# A minibinder against a bacterial YlxP-like protein

Target, the YlxP-like protein: MKNNTCIIGSLVFEIEIPDAFSLKEKRRVLNSLKTKIKNKFNVSISEIGEKDIWNRSVLAVVTVSDSRNFVDEILQKVVNFFENFAYINILSIREEIL

Starting binder: MEVVVMPIKRDDPEVVLEAIDLLDDEGVSMVKLVASPTSILYLWIEERGGQEWVYIRSNRGTLVRVLLDRPEAIVEAVDELVAQ

Predicted complex (target, then binder):
């Protein structure tokens, strides 16, 4: 049996959306962010917490590769993207590479 | 660089707050929080994007960063990693 390398990288962002005053406005911001992330990076992204709070969200991002360096590189690029996305403030980031 | 080593338990906010004070106010470069011989957290501060962040690295490979001005969130993050 061959052993295959499987490196899984994850990010969990806690964010504020300071200019959202309804769940509809929050959803518009999050859908824009998710769409741009999916178009630019080979990742899965989902809201995993604070769904019912209009100015907060917890977003998870996951990627997989056979290369630890590639996973690390993608996670850094995703973090940079979140940092430059104008409508949110990042409150915390949790990163794991398995 | 100056490193301070402190023991820590589950639900130990005073140790975490002291670690933050050491990093922010006392010129300490890093704090090692030792929960057990196999559970160690490394804490330090870095500036990024004009804000100061507390970085928390576990010896199990998790990295968390939290804004320095959110001490309750830092306490929560440390407690979760100690429990890991």
């Amino acid at each position: 049996m061959k052993n295959n390398t499987c490196i899984i990288g994850s990010l969990v962002f806690e964010i504020e959306i300071p200019d959202a005053f309804s769940l509809k406005e929050k959803r518009r911001v999050l859908n824009s962010l998710k769409t741009k992330i999916k178009n630019k990076f080979n990742v899965s992204i989902s809201e995993i917490g604070e769904k019912d709070i209009w100015n907060r969200s917890v977003l998870a991002v996951v990627t997989v590769s056979d290369s630890r360096n590639f996973v690390d590189e993608i996670l850094q690029k995703v973090v940079n993207f979140f940092e430059n996305f104008a409508y949110i403030n990042i409150l915390s980031i949790r990163e794991e590479i398995l | 660089m100056e490193v301070v080593v402190m023991p820590i338990k589950r639900d130990d906010p005073e140790v975490v707050l002291e670690a933050i004070d050491l990093l922010d106010d006392e010129g300490v470069s890093m704090v090692k929080l030792v929960a057990s011989p196999t559970s160690i957290l490394y804490l330090w501060i870095e500036e990024r994007g004009g804000q100061e962040w507390v970085y928390i690295r576990s010896n199990r490979g998790t990295l968390v960063r939290v804004l320095l001005d959110r001490p309750e969130a830092i306490v929560e993050a440390v407690d979760e990693l100690v429990a890991q």

The site centers on target strand residues I90 to I97, which pair with binder strand 5 through backbone hydrogen bonds. Around it, binder R48, R70 and E80 form salt bridges with target E83, E14 and R94, respectively. All structures and binding effects here are computed predictions, not experimental measurements.

Each mutant is made from, and compared with, the parent: the best design so far. Residues belong to the binder unless marked as the target's.

## The paired strand and nearby arginines

Is V66F/R70H expected to keep, gain or lose binding?

Prediction: Likely to lose a great deal. In the parent, V66 rests against target S92, while R70 bridges to target E14 and hydrogen-bonds to the target L91 backbone. The mutant cannot be placed reliably, and neither mutation can be blamed alone.

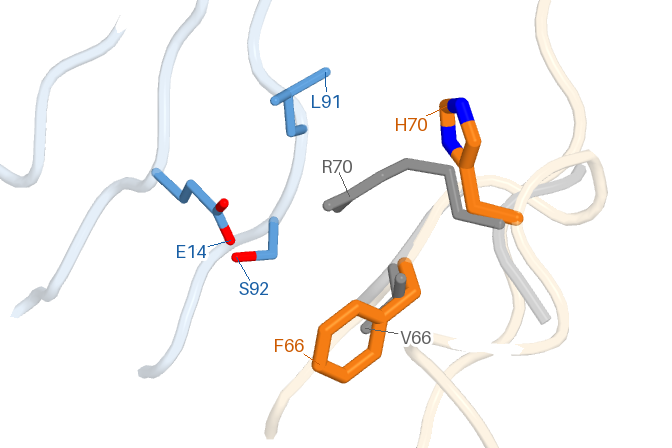
R70H and V66F near target E14, L91 and S92, with old side chains gray, new ones orange and target residues blue. Each close-up shows one of several predicted models, with close polar atoms joined by dashes; a bond that most other predictions lack is treated as absent in the text.

True or false: R65K/L67M would impair recognition of the target?

Prediction: True, recognition suffers. K65 retains the backbone bond and packing with target I93, and M67 still lies against target L91. The contacts do not explain the loss.

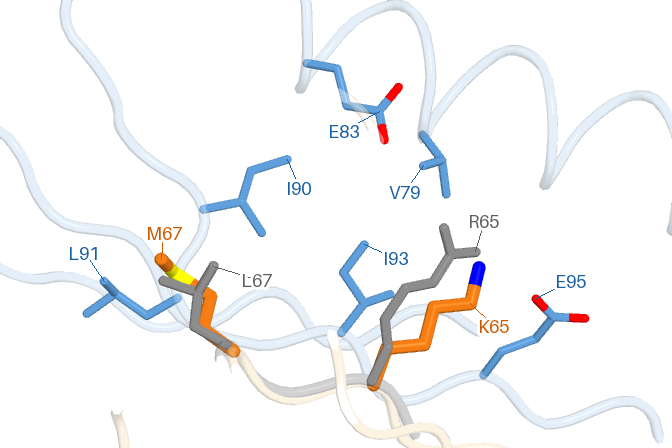
R65K and L67M near target V79, E83, I90, L91, I93 and E95.

Is V66M/R70Y positive, negative or null for affinity?

Prediction: Negative, most likely. M66 still meets target S92, but Y70 gives up the arginine's hold on target E14 and L91. An uncharged ring cannot replace the salt bridge, which may explain the decline.

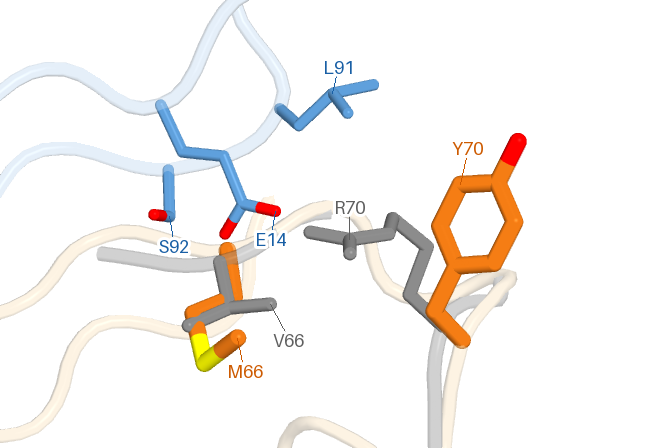
R70Y and V66M beside target E14, L91 and S92.

Does R48M/L81Q undermine what the parent does well?

Prediction: Yes, it does. M48 lies against target E83 but forfeits the salt bridge and a hydrogen bond to target N80. Position 81 only grazes target R94 either way. A new bridge from R65 to target E95 apparently cannot compensate.

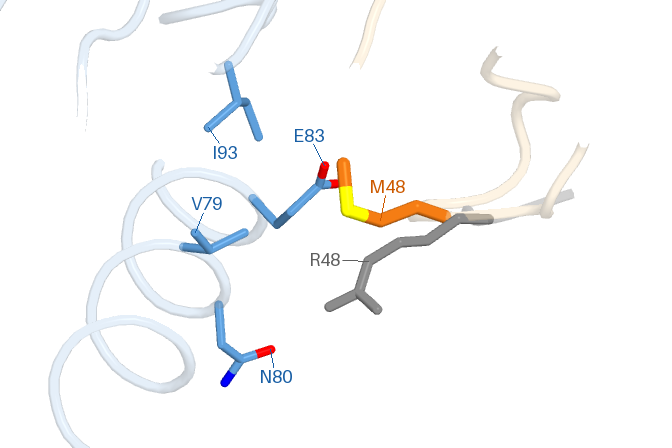
R48M with target V79, N80, E83 and I93.

Would R48K/L67D be a gain or a loss for binding?

Prediction: A loss. K48 keeps the bridge to target E83 but not the bond to target N80. D67 makes a backbone bond with target L91, yet neither it nor W53 now packs there. Positive charge at 48 seems insufficient to offset these losses.

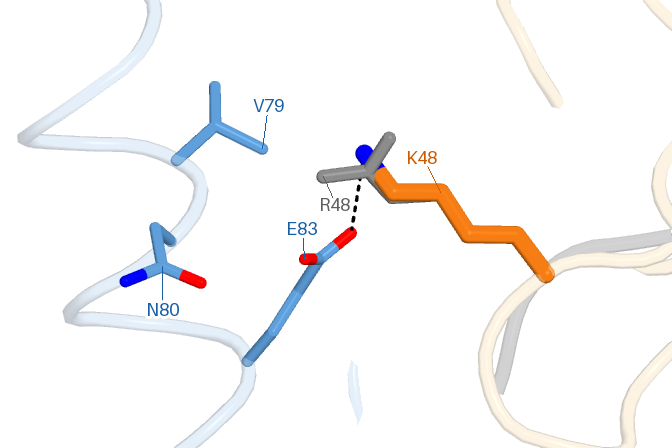
R48K with target V79, N80 and E83.

## Side chains along strand 5

Should V64I/V66I keep, gain or lose binding?

Prediction: Likely to gain, and this mutant becomes the parent. I64 and I66 meet target R94 and S92, as the valines did. Isoleucine keeps the branching that suits a strand and adds a carbon, perhaps fitting more snugly. This parent also shows R65 bridging to target E83 and a backbone bond between L67 and target L91.

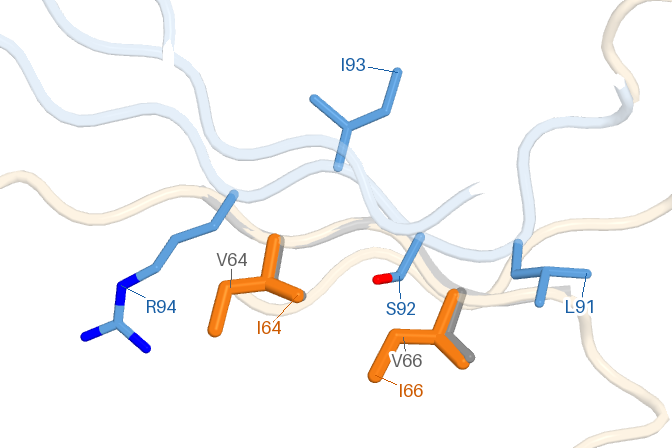
V64I and V66I opposite target L91, S92, I93 and R94.

R48L/L67I would impair recognition. True?

Prediction: True, and severely. L48 merely brushes target E83, losing the salt bridge and the bond to target N80. I67 keeps its backbone bond to target L91 without the packing. The R65 bridge and R70 hydrogen bond also vanish, suggesting wider disruption.

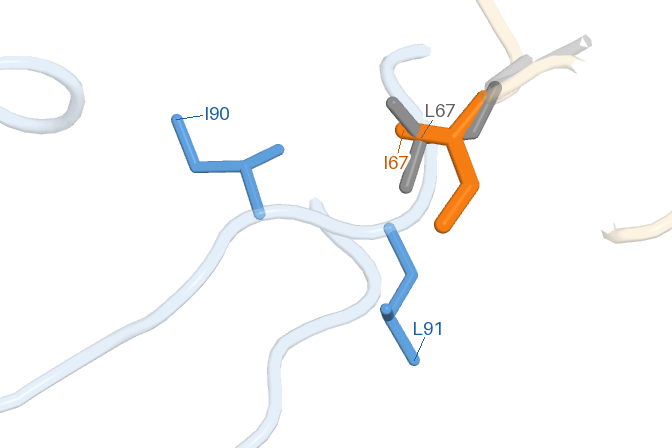
L67I beside target I90 and L91.

How does R48L/R65I/L67I rate for affinity: positive, negative or null?

Prediction: Strongly negative, most likely. The backbone bonds to target I93 and L91 survive, but I67 stops packing and both bridges to target E83 disappear. L48 leans on that glutamate, probably a poor substitute for charge pairing.

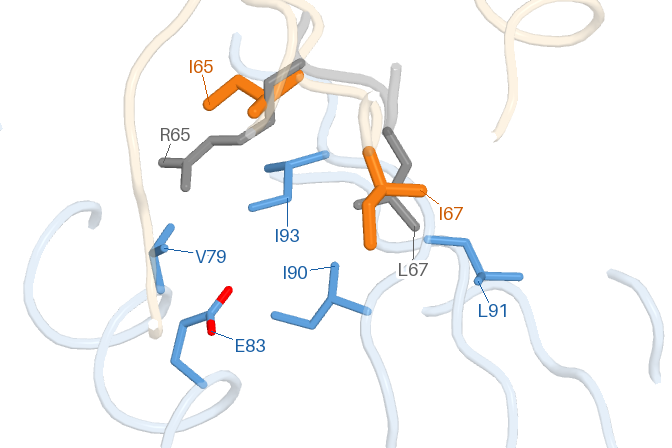
R65I and L67I near target V79, E83, I90, L91 and I93.

Does R48N/R65F undercut the parent's hold on the target?

Prediction: Yes, badly, and no dependable binding arrangement emerges. Both arginines that paired with target E83 become neutral, a plausible cause.

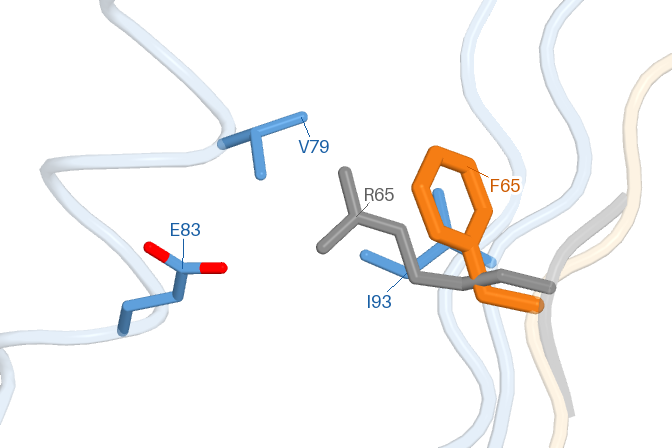
R65F with target V79, E83 and I93.

Would binding gain or lose from I64E/I66T/L67T?

Prediction: It would lose. E64 and T66 still touch target R94 and S92, though E64 forms no salt bridge. T67 keeps only the backbone bond to target L91. This stretch seems to prefer nonpolar side chains.

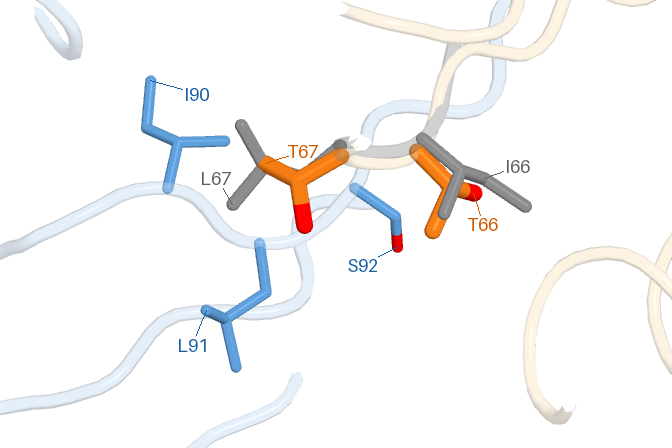
L67T and I66T beside target I90, L91 and S92.

## The loops and neighboring strands

Is G49Q/W53F/D69E likely to keep, gain or lose binding?

Prediction: Likely to gain, and all three mutations carry forward. Unlike glycine, Q49 lightly touches target E83 and N84. F53 only skims target I90 and L91, where tryptophan packed, position 69 stays out of steady contact, and R48 loses its bond to target N80. These contacts leave the gain unexplained.

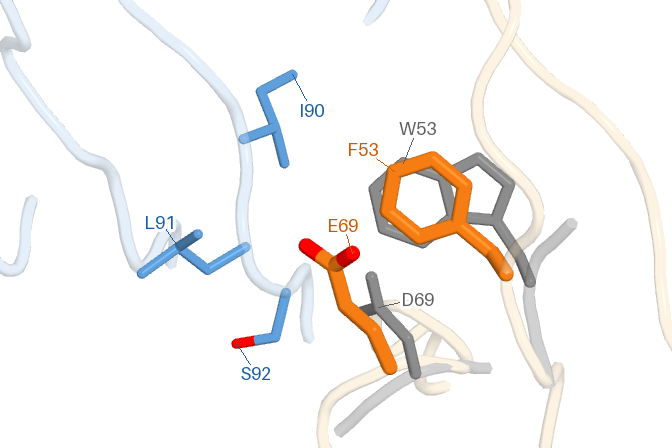
W53F and D69E near target I90, L91 and S92.

True or false: L67F/R70F would impair recognition?

Prediction: True, by a wide margin, with no trustworthy placement on the target. Both original residues pack against target L91. Two rigid rings may crowd that spot, and F70 cannot form the bridge to target E14.

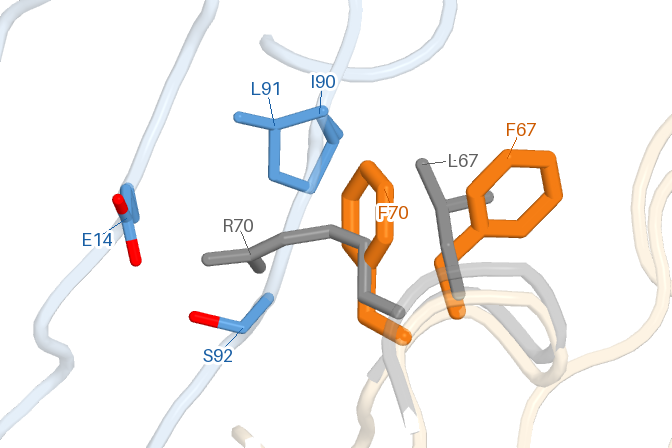
R70F and L67F near target E14, I90, L91 and S92.

For affinity, is E47R/Y55F positive, negative or null?

Prediction: Positive, most likely, making this the parent. Neither position steadily contacts the target before or after, but F53 now settles against target I90. The benefit may be indirect, through the binder's own sheet.

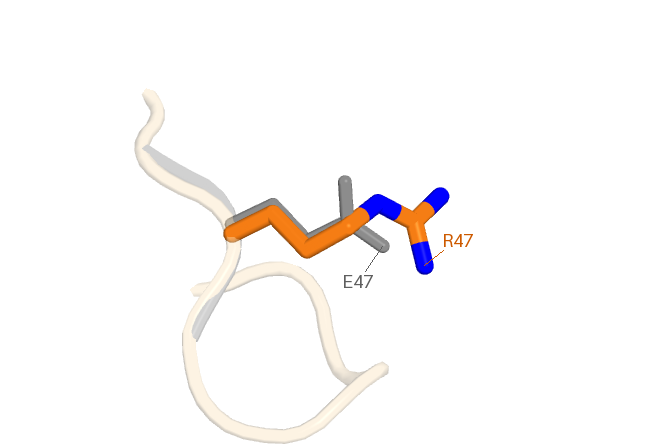
E47R, with no target residue close enough to draw.

Does F53L/I64W/R65E undermine the parent's strengths?

Prediction: Yes, greatly, leaving the bound arrangement uncertain. In the parent, F53 and I64 cover target I90 and R94, and R65 pairs with target E83. E65 could repel that glutamate, though the size changes may also matter.

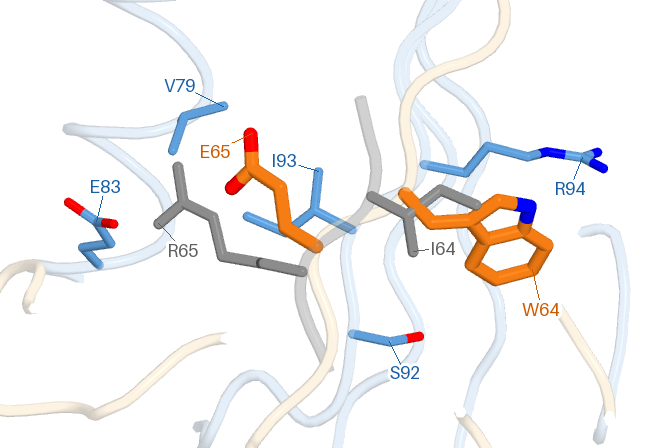
R65E and I64W near target V79, E83, S92, I93 and R94.

## Helix 2 and the interface rim

Would I64L/E80R bring a gain or a loss in binding?

Prediction: A loss. L64 still rests on target R94, but R80 loses the salt bridge to it and finds no steady partner. Reversing the charge near an arginine is the likelier cause.

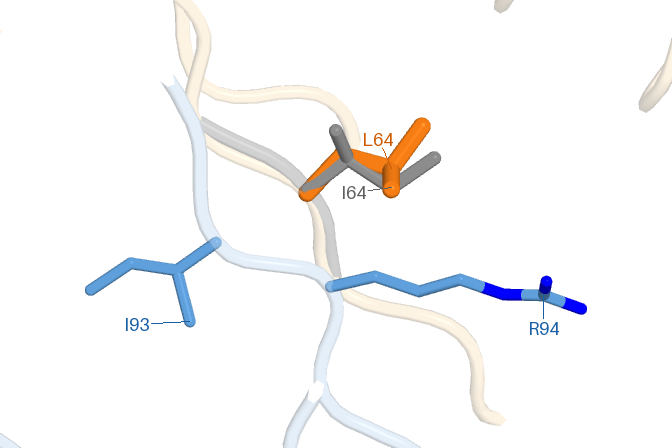
I64L beside target I93 and R94.

Is R48D/F53Y/L81P expected to keep, gain or lose binding?

Prediction: Likely to lose heavily, with no reliable complex modelled. D48 could repel target E83, the arginine's partner, and Y53 adds a hydroxyl where phenylalanine met target I90. L81 hardly touches the target, but proline may distort helix 2.

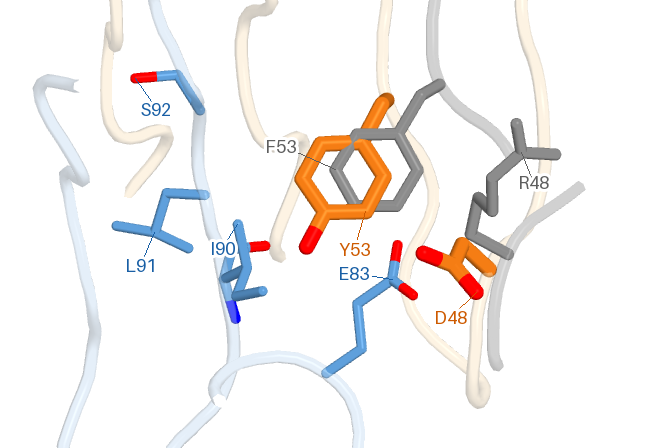
F53Y and R48D laid onto the parent's pose, with target E83, I90, L91 and S92.

Q49H/Q51D would impair recognition. True?

Prediction: Not true; recognition stays about level, and the parent is retained. H49 lies against target E83 as Q49 now does, and D51 sheds only a faint contact with target I90.

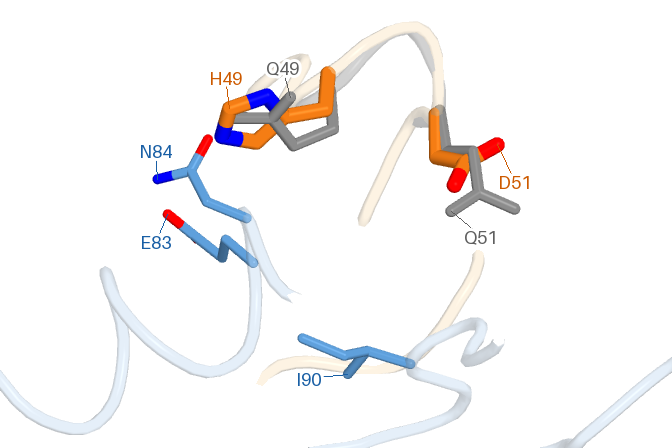
Q49H and Q51D near target E83, N84 and I90.

Does Q51W/T62H/L63Y rate as positive, negative or null for affinity?

Prediction: Strongly negative, most likely. W51 grazes target N89 instead of I90, and Y63 adds packing to its backbone bond with target E95. H62 still meets target E96 but loses threonine's hydrogen bond to it and contact with target R94, which may outweigh the added packing.

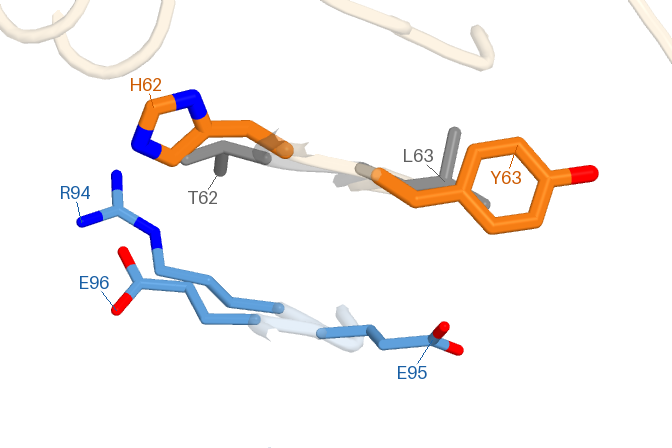
T62H and L63Y opposite target R94, E95 and E96.

## What this target wants from a binder

The best design carries E47R/G49Q/W53F/Y55F/V64I/V66I/D69E. It is predicted to be far better than the start, with a confidently modelled interface.

Final binder: MEVVVMPIKRDDPEVVLEAIDLLDDEGVSMVKLVASPTSILYLWIERRQGQEFVFIRSNRGTLIRILLERPEAIVEAVDELVAQ

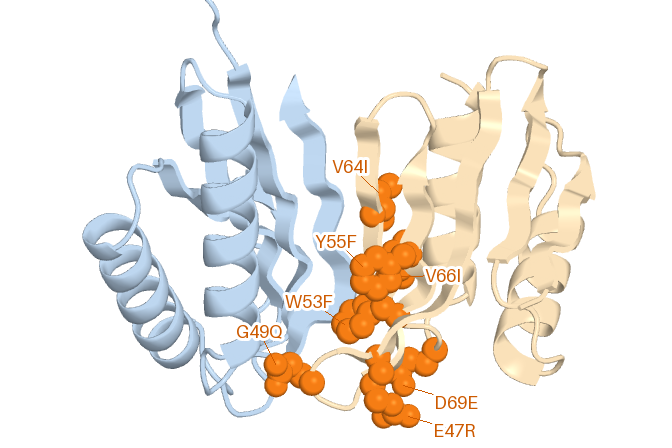
The final complex, with the target pale blue, the binder pale orange and side chains that differ from the start as orange spheres.

The predictions favor a strand whose backbone pairs at 63, 65 and 67 with target E95, I93 and L91. Along it, they prefer threonine at 62 to hydrogen-bond with target E96, isoleucines at 64 and 66 against target R94 and S92, and leucine at 67 against target L91. Nearby, F53 covers target I90.

Around this core they favor complementary charges: R48 and R65 for target E83, R70 for target E14, and E80 for target R94. Positions 47, 49, 55 and 69 appear to leave room for change.

The predictions argue against neutralizing or reversing the bridging charges, making 64, 66 and 67 polar, or loading strand 5 with aromatic rings. Every mutant replacing R48, R65, L67 or R70 fares worse, even with a similar residue. Because mutations always come in groups, each single-position preference remains an inference.